# Side-chain swaps in a minibinder for a cofilin-2-like protein

The starting design is a 76-residue, three-helix minibinder set against a cofilin-2-like protein from Syngnathinae.

Target: MAKIVQASGVAVDDEVINLFNDIKKHRKQKAAFFRLSDDKTKIIVDHCMKVMCDDADPFKSFKDMLPKDDCRFIVYDALFDTEDSKNREQMIFISWAPDTATVQKKMIHASSRENIKKLFGLTAEWQVNDLCEVQPEDLAERLSRDTVVCIDGKVLPGKCG

Starting binder: NEEEREEREVREYFKELYEEYKEQLDDFKDNKRKRRKLEQEIKDAARNVKKEIKSPKLVRVFRKFFREILRLARRQ

Structure prediction before any mutation:
């Protein structure tokens, strides 16, 4: 059993990959959160943080769950409309690393980021470090080069029907 | 002093990680592919740490540590 998995020395718990694959296949969960284990040896599922597909405002729920002093990796399954197309769907990899987290946590998080993204096979990505950056307009820019008008049933500011 | 404490914590973390890598490198006889994979992972990690960590001193600690890991990985 090889112990060298990532440059950061952090392994990825099998449950992380299994949950991601389940979300990708069944699309019943809008957001899943992953965190560094308390002993800093693994990336694990944060079972206290999830957004389910029946949530009335999934982006707001996702934003409200972001911890003030800790880092998270998130997969978010965005459903969006552009000016020319409806019901487009894109899973996006989100990295939350607030300036108020400890430097050690931020460093391990940053050094693990690329490997985790590659394990998910996601090309869409969004790095955020402050709640002021977490706005639907900014997510829209990460989802499509086309003009996004609606995300998860919520019309973006400055758009009208 | 907060900055000195943070530096000490980062150095201690990487010291433990360095010893772990050392033990594992001795276990592999033919590890050219694993070495290339490790080099790429370190490049990716360094890029992201440089973007996200605002302290130049701590980024230098990070870079020095991984430079030593790469040196060990390249030895036969």
């Amino acid at each position: 059993m090889a112990k060298i998995v990532q440059a950061s020395g952090v392994a990825v718990d099998d449950e992380v990959i299994n949950l991601f694959n389940d979300i990708k296949k069944h699309r019943k969960q809008k957001a899943a959160f992953f965190r560094l284990s308390d002993d800093k040896t693994k990336i694990i599922v944060d079972h206290c943080m999830k957004v389910m597909c029946d949530d009335a405002d999934p982006f707001k729920s996702f934003k409200d769950m972001l911890p003030k002093d800790d880092c998270r990796f998130i997969v978010y399954d965005a459903l969006f409309d552009t000016e020319d197309s409806k019901n487009r769907e894109q899973m996006i990899f989100i990295s939350w690393a607030p300036d108020t987290a400890t430097v050690q946590k931020k460093m391990i998080h940053a050094s693990s980021r690329e490997n985790i993204k590659k394990l998910f096979g996601l090309t869409a990505e969004w790095q955020v470090n402050d709640l002021c950056e977490v706005q639907p307009e900014d997510l829209a820019e990460r989802l499509s080069r086309d003009t996004v008008v609606c995300i998860d049933g919520k019309v973006l500011p400055g758009k009208c029907g | 002093n907060e900055e000195e404490r943070e530096e000490r914590e980062v150095r201690e973390y990487f010291k433990e990680l360095y010893e772990e890598y050392k033990e594992q490198l001795d276990d592999f006889k033919d590890n050219k592919r694993k070495r290339r994979k490790l080099e790429q992972e370190i490049k990716d990690a360094a890029r992201n740490v440089k973007k996200e960590i605002k302290s130049p001193k701590l980024v230098r600690v990070f870079r020095k540590f991984f430079r030593e890991i790469l040196r060990l990985a390249r030895r036969q």

Binder helices 1 and 2 make most of the contacts, covering the target's helical surface from V103 to K118 and its N-terminal loop from K3 to S8. Every effect described here rests on computed structures and a computed assessment of their interfaces, with nothing measured. Each step is compared with the parent, meaning the best design so far.

## Step 1: E6->W/I42->Y

This pair is expected to hurt badly. In the parent, E6 in helix 1 rests on target V103, and I42 in helix 2 grazes target A7. The variant has no reliable pose. Either large aromatic could crowd the interface, but their effects cannot be separated. Neither is kept.

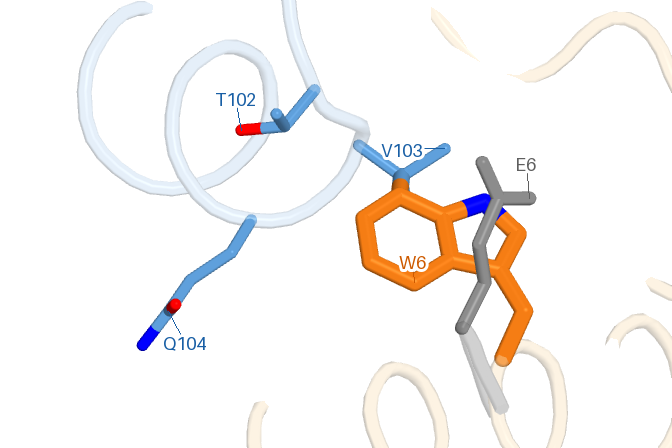
E6->W near target T102, V103 and Q104, with the old side chain gray, the new one orange and target residues blue. Here and below, any dashes link polar atoms that lie close in one sampled model; the description keeps to bonds found in a majority of the models.

## Step 2: Y13->F

Y13->F is expected to hurt. The helix 1 tyrosine packs on target I108 and hydrogen-bonds to the backbone of target S8. Phenylalanine lies on target M107 and I108 but cannot make that bond. The pose shifts, and binder Y21, Q24 and E41 lose contacts with the N-terminal loop, suggesting that the hydroxyl helps position this parent. Tyrosine stays.

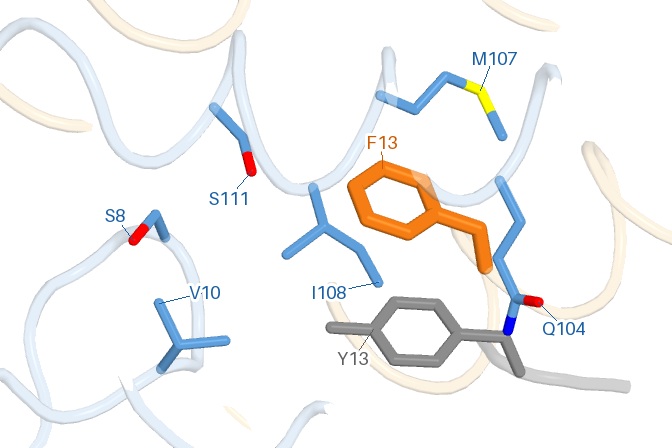
Y13->F among target S8, M107, I108 and S111.

## Step 3: V49->I

Adding this one carbon is expected to hurt severely. V49 in helix 2 nestles against target M107, A110 and S111, while the isoleucine variant cannot be placed with confidence. This parent may have little room to spare there, and it remains unchanged.

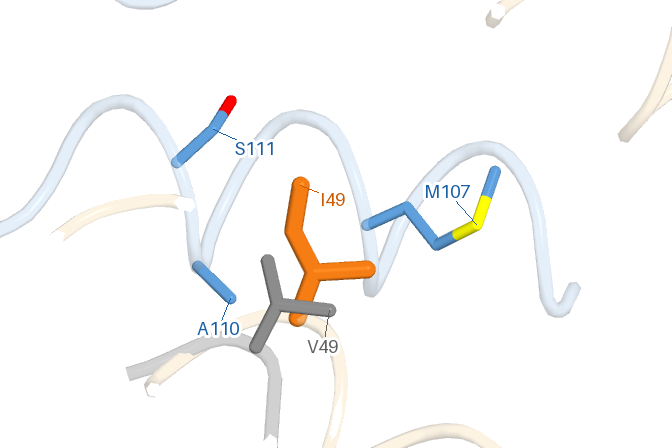
V49->I beside target M107, A110 and S111.

## Step 4: Q24->L

Leucine here is expected to hurt a great deal. Q24 in helix 1 packs against target K3 and I4 and hydrogen-bonds to their backbone. A leucine side chain cannot form such bonds, which may be why no dependable pose emerges. The swap is dropped.

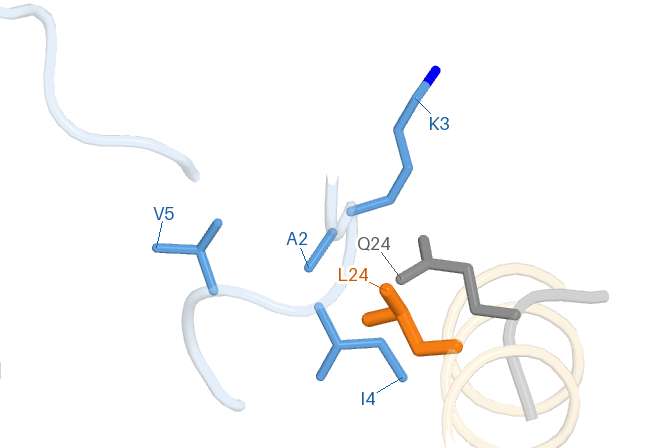
Q24->L, overlaid on the parent's pose, with target A2, K3, I4 and V5.

## Step 5: L17->M/E52->V

Together these are expected to help. In helix 1, position 17 moves from target S8 to A7. In helix 2, E52 touches target A110 and Q127 and hydrogen-bonds to N129, whereas valine packs on target A97, K106 and A110, with a backbone bond to K106. A small nonpolar group plausibly suits those alanines, though methionine could equally contribute. Binder Y13 also loses its bond to target S8. This becomes the parent.

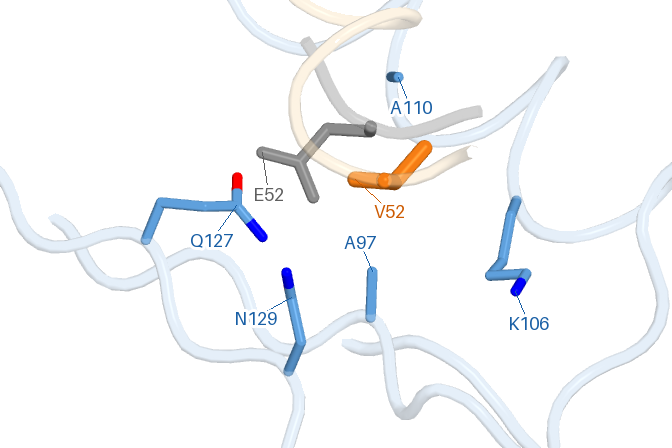
E52->V with target A97, K106, A110, Q127 and N129.

## Step 6: Y13->F/E16->K

These two helix 1 swaps are expected to help, and both carry forward. Either ring at 13 packs on target M107 and I108, and neither residue at 16 holds a steady contact. Binder Q24 and I42 gain packing on target V5 and A7. Unlike in step 2, the hydroxyl has no bond to S8 to lose, which may make phenylalanine acceptable. The credit could still belong to K16.

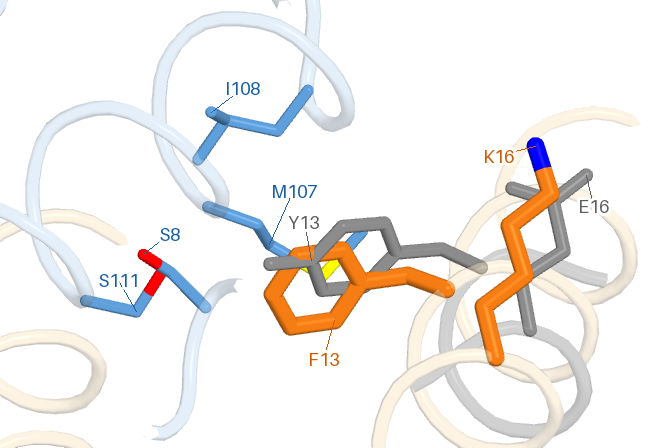
Y13->F/E16->K, with target S8, M107, I108 and S111.

## Step 7: I53->N

Asparagine is expected to hurt sharply, so the parent stands. I53, in the loop after helix 2, covers target V103, K106 and M107, but N53 only brushes V103. A polar amide is probably a poor cover for this largely nonpolar patch.

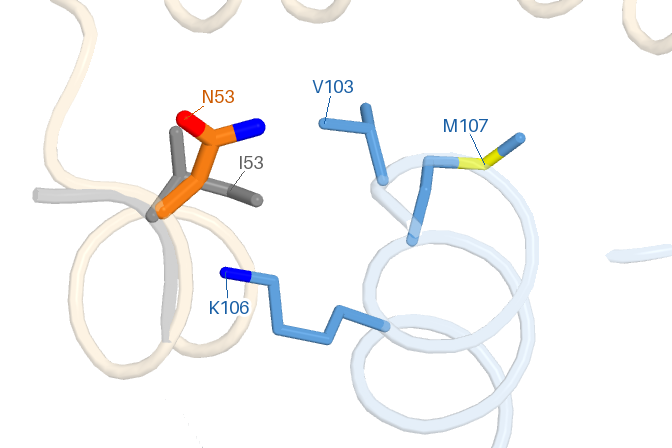
I53->N facing target V103, K106 and M107.

## Step 8: F13->Y/I42->K/I53->D

The trio is expected to hurt heavily and is discarded. In the parent, F13 lies on target M107 and I108, I42 on A7, and I53 on V103, K106 and M107. The variant yields no trustworthy pose. Two charges replace nonpolar contacts, and step 7 makes D53 a suspect, but no swap is isolated.

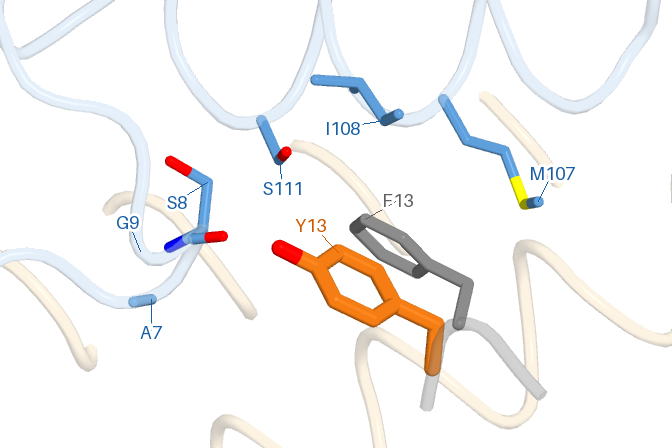
F13->Y, overlaid on the parent's pose, near target S8, M107, I108 and S111.

## Step 9: V49->I

On this parent, V49->I is expected to help. Valine now packs on target A110 and S111, while isoleucine reaches M107. Binder Q24 gains a hydrogen bond to the backbone of target Q6, and binder N48 gains one to target E114. This is the same swap as in step 3, so the intervening changes, perhaps neighboring V52, seem to have made room for it. I49 joins the parent.

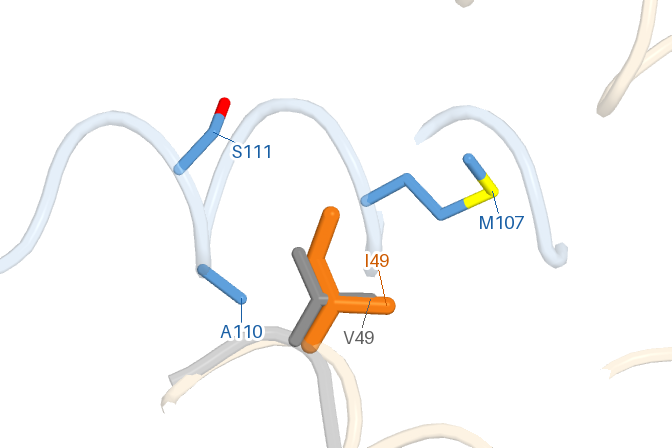
V49->I against target M107, A110 and S111.

## Step 10: I49->A/I53->L

This combination is expected to hurt. Alanine still meets target M107, with less surface to offer. Leucine only skims target V103 and M107 and gives up the K106 contact. Shape may matter as well as hydrophobicity, although either swap could be responsible. Both isoleucines stay.

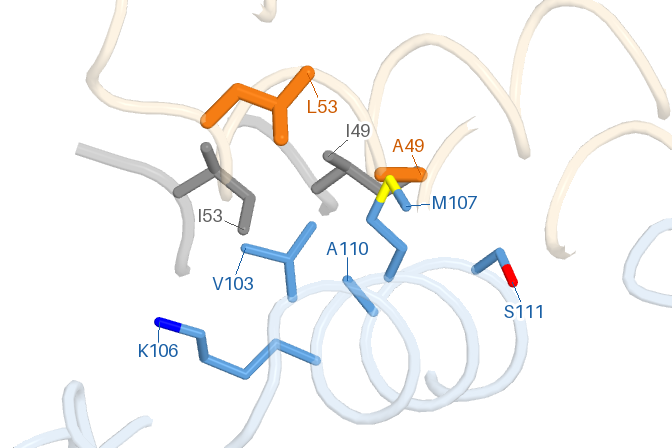
I49->A/I53->L with target V103, K106, M107, A110 and S111.

## Step 11: R5->G/I42->L/K54->G

The three swaps are expected to hurt and are set aside. Position 42 keeps its packing on target A7, but helix 1 loses R5's faint contact with target T102, and the loop loses K54's salt bridge to target D99. Binder I53 also slips off target V103 and K106. The missing charge pair or the flexibility of two glycines could explain the decline.

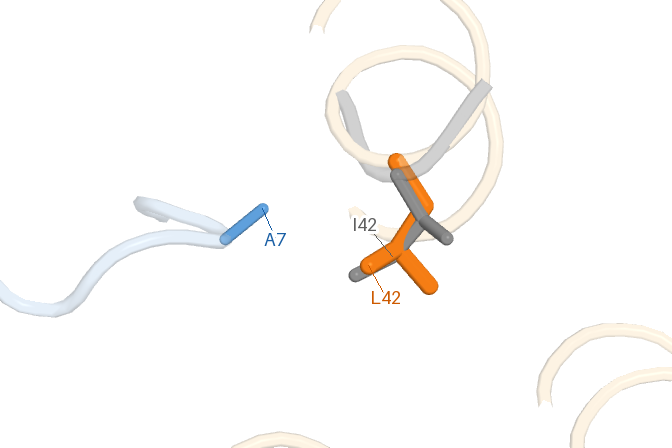
I42->L next to target A7.

## Step 12: F14->V

Shrinking this helix 1 residue is expected to hurt. F14 makes only glancing contact with target M107, and valine makes no steady contact. Binder E9 loses its hold on target Q104, and binder I42 leaves target A7. The ring may therefore work indirectly, by supporting the helical bundle. It is retained.

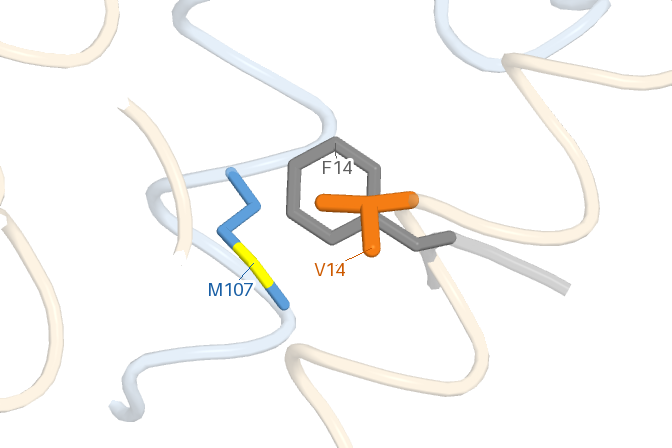
F14->V near target M107.

## Step 13: E9->Q

Little change is expected from E9->Q. In helix 1, glutamine keeps the packing on target Q104 but loses the hydrogen bond to its backbone. Neither that bond nor the charge appears essential. The parent keeps E9.

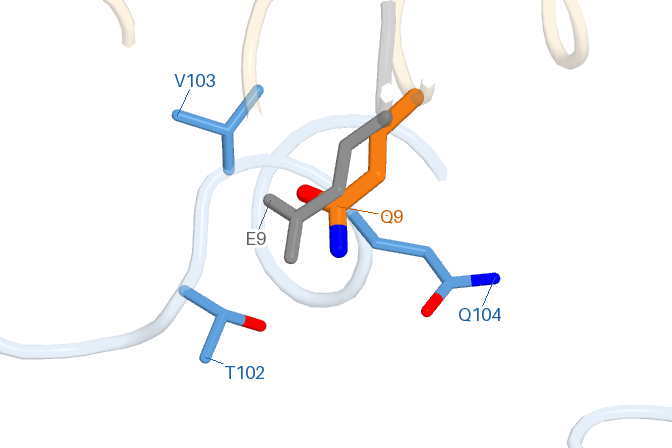
E9->Q alongside target T102, V103 and Q104.

## Step 14: E6->D/E20->I/I42->V

This set is expected to help and forms the new parent. In helix 1, D6 still packs on target V103 and I20 on target G9, while V42 in helix 2 has a lighter touch on target A7. Isoleucine may suit the exposed glycine better than a carboxylate does, but the contacts do not really explain the gain.

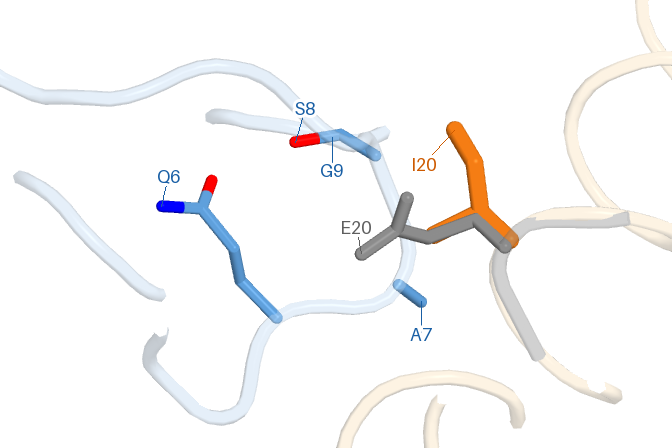
E20->I beside target Q6, A7, S8 and G9.

## Step 15: E9->D/F13->H/F14->L

Changing these three helix 1 positions is expected to hurt. The shorter D9 keeps packing on target Q104 but loses the backbone bonds to target V103 and Q104. H13 stays on target M107 and I108, reaches S8 and hydrogen-bonds to S111, while L14 packs on M107. Binder Q24 and E41 each lose a bond to the N-terminal loop, and the new contacts apparently do not compensate. None of the swaps is kept.

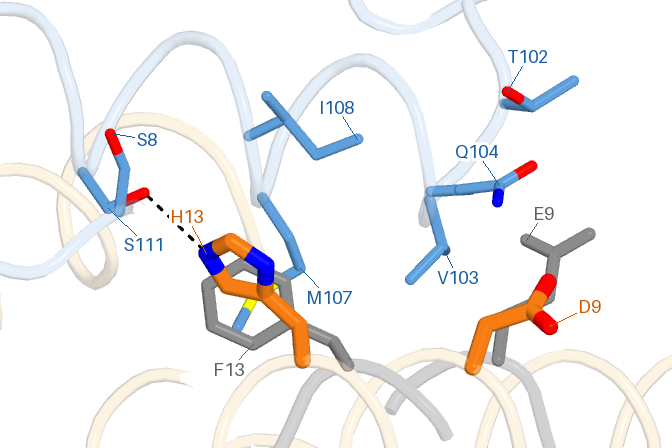
F13->H and E9->D with target V103, Q104, M107, I108 and S111.

## Step 16: F14->Y/R75->S

The pair is expected to be roughly neutral, leaving the parent in place. Y14 gives up the faint contact with target M107, and position 75 in helix 3 has no steady contact either way. Tolerance of tyrosine fits the idea that bulk at 14 matters more than touching the target.

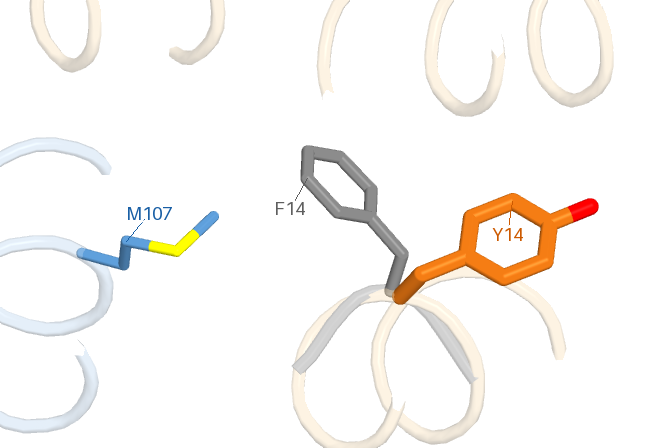
F14->Y near target M107.

## Step 17: E41->Q/D44->G/I49->M

These helix 2 swaps are expected to make little difference and are not adopted. Q41 still packs on target Q6 but loses the V5 contact and the backbone bonds to Q6 and A7. G44 gives up a salt bridge with target K118, yet also removes a negative charge near target E114. M49 stays on target M107. Gains and losses may cancel.

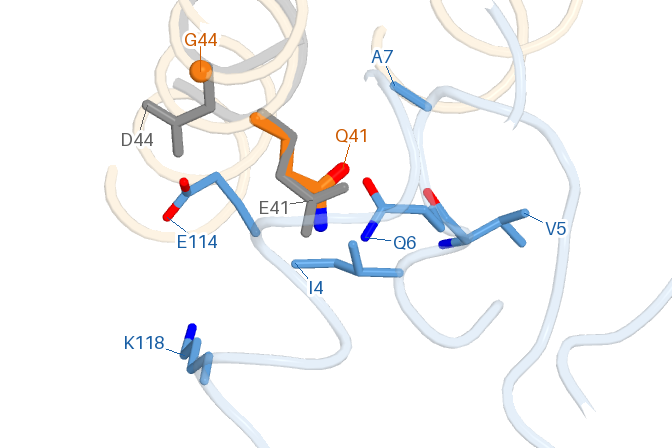
E41->Q and D44->G with target V5, Q6, A7, E114 and K118.

## What this target wants from a binder

The best design comes from step 14, and its predicted interface is confident and far better than the starting one.

Final binder: NEEERDEREVREFFKKMYEIYKEQLDDFKDNKRKRRKLEQEVKDAARNIKKVIKSPKLVRVFRKFFREILRLARRQ

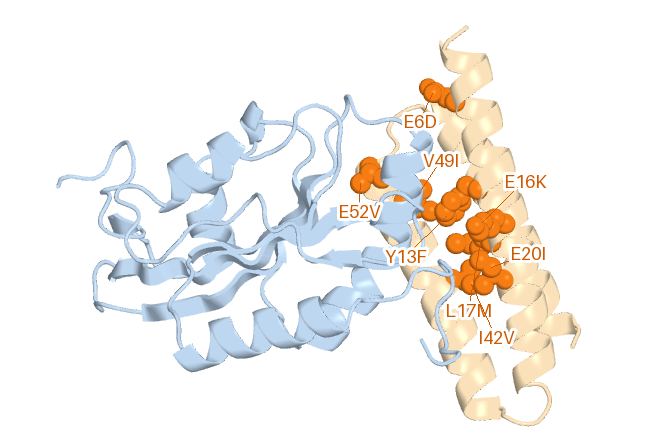
The final complex, with the target pale blue, the binder pale orange and side chains that differ from the start as orange spheres.

The predictions favor nonpolar cover over target V103, K106, M107, I108 and A110, supplied by binder V10, F13, I49, V52 and I53. Isoleucine at 53 has clear support, while the choices at 13 and 49 depend on the rest of the design. An aromatic at 14 seems to brace this surface.

Along the target's N-terminal loop, they favor a hydrogen-bonding side chain at binder 24, with M17 and I20 packing nearby. At the edges, binder D27, R47 and K54 pair with target K3, E114 and D99, though none is tested alone. Binder positions 9, 41 and 44 look more forgiving.

The changes to avoid, on these predictions, are a polar residue at 53, leucine at 24 and valine at 14. Large aromatics at 6 and 42, and glycines at 5 and 54, are also suspect, although they appear only in combination.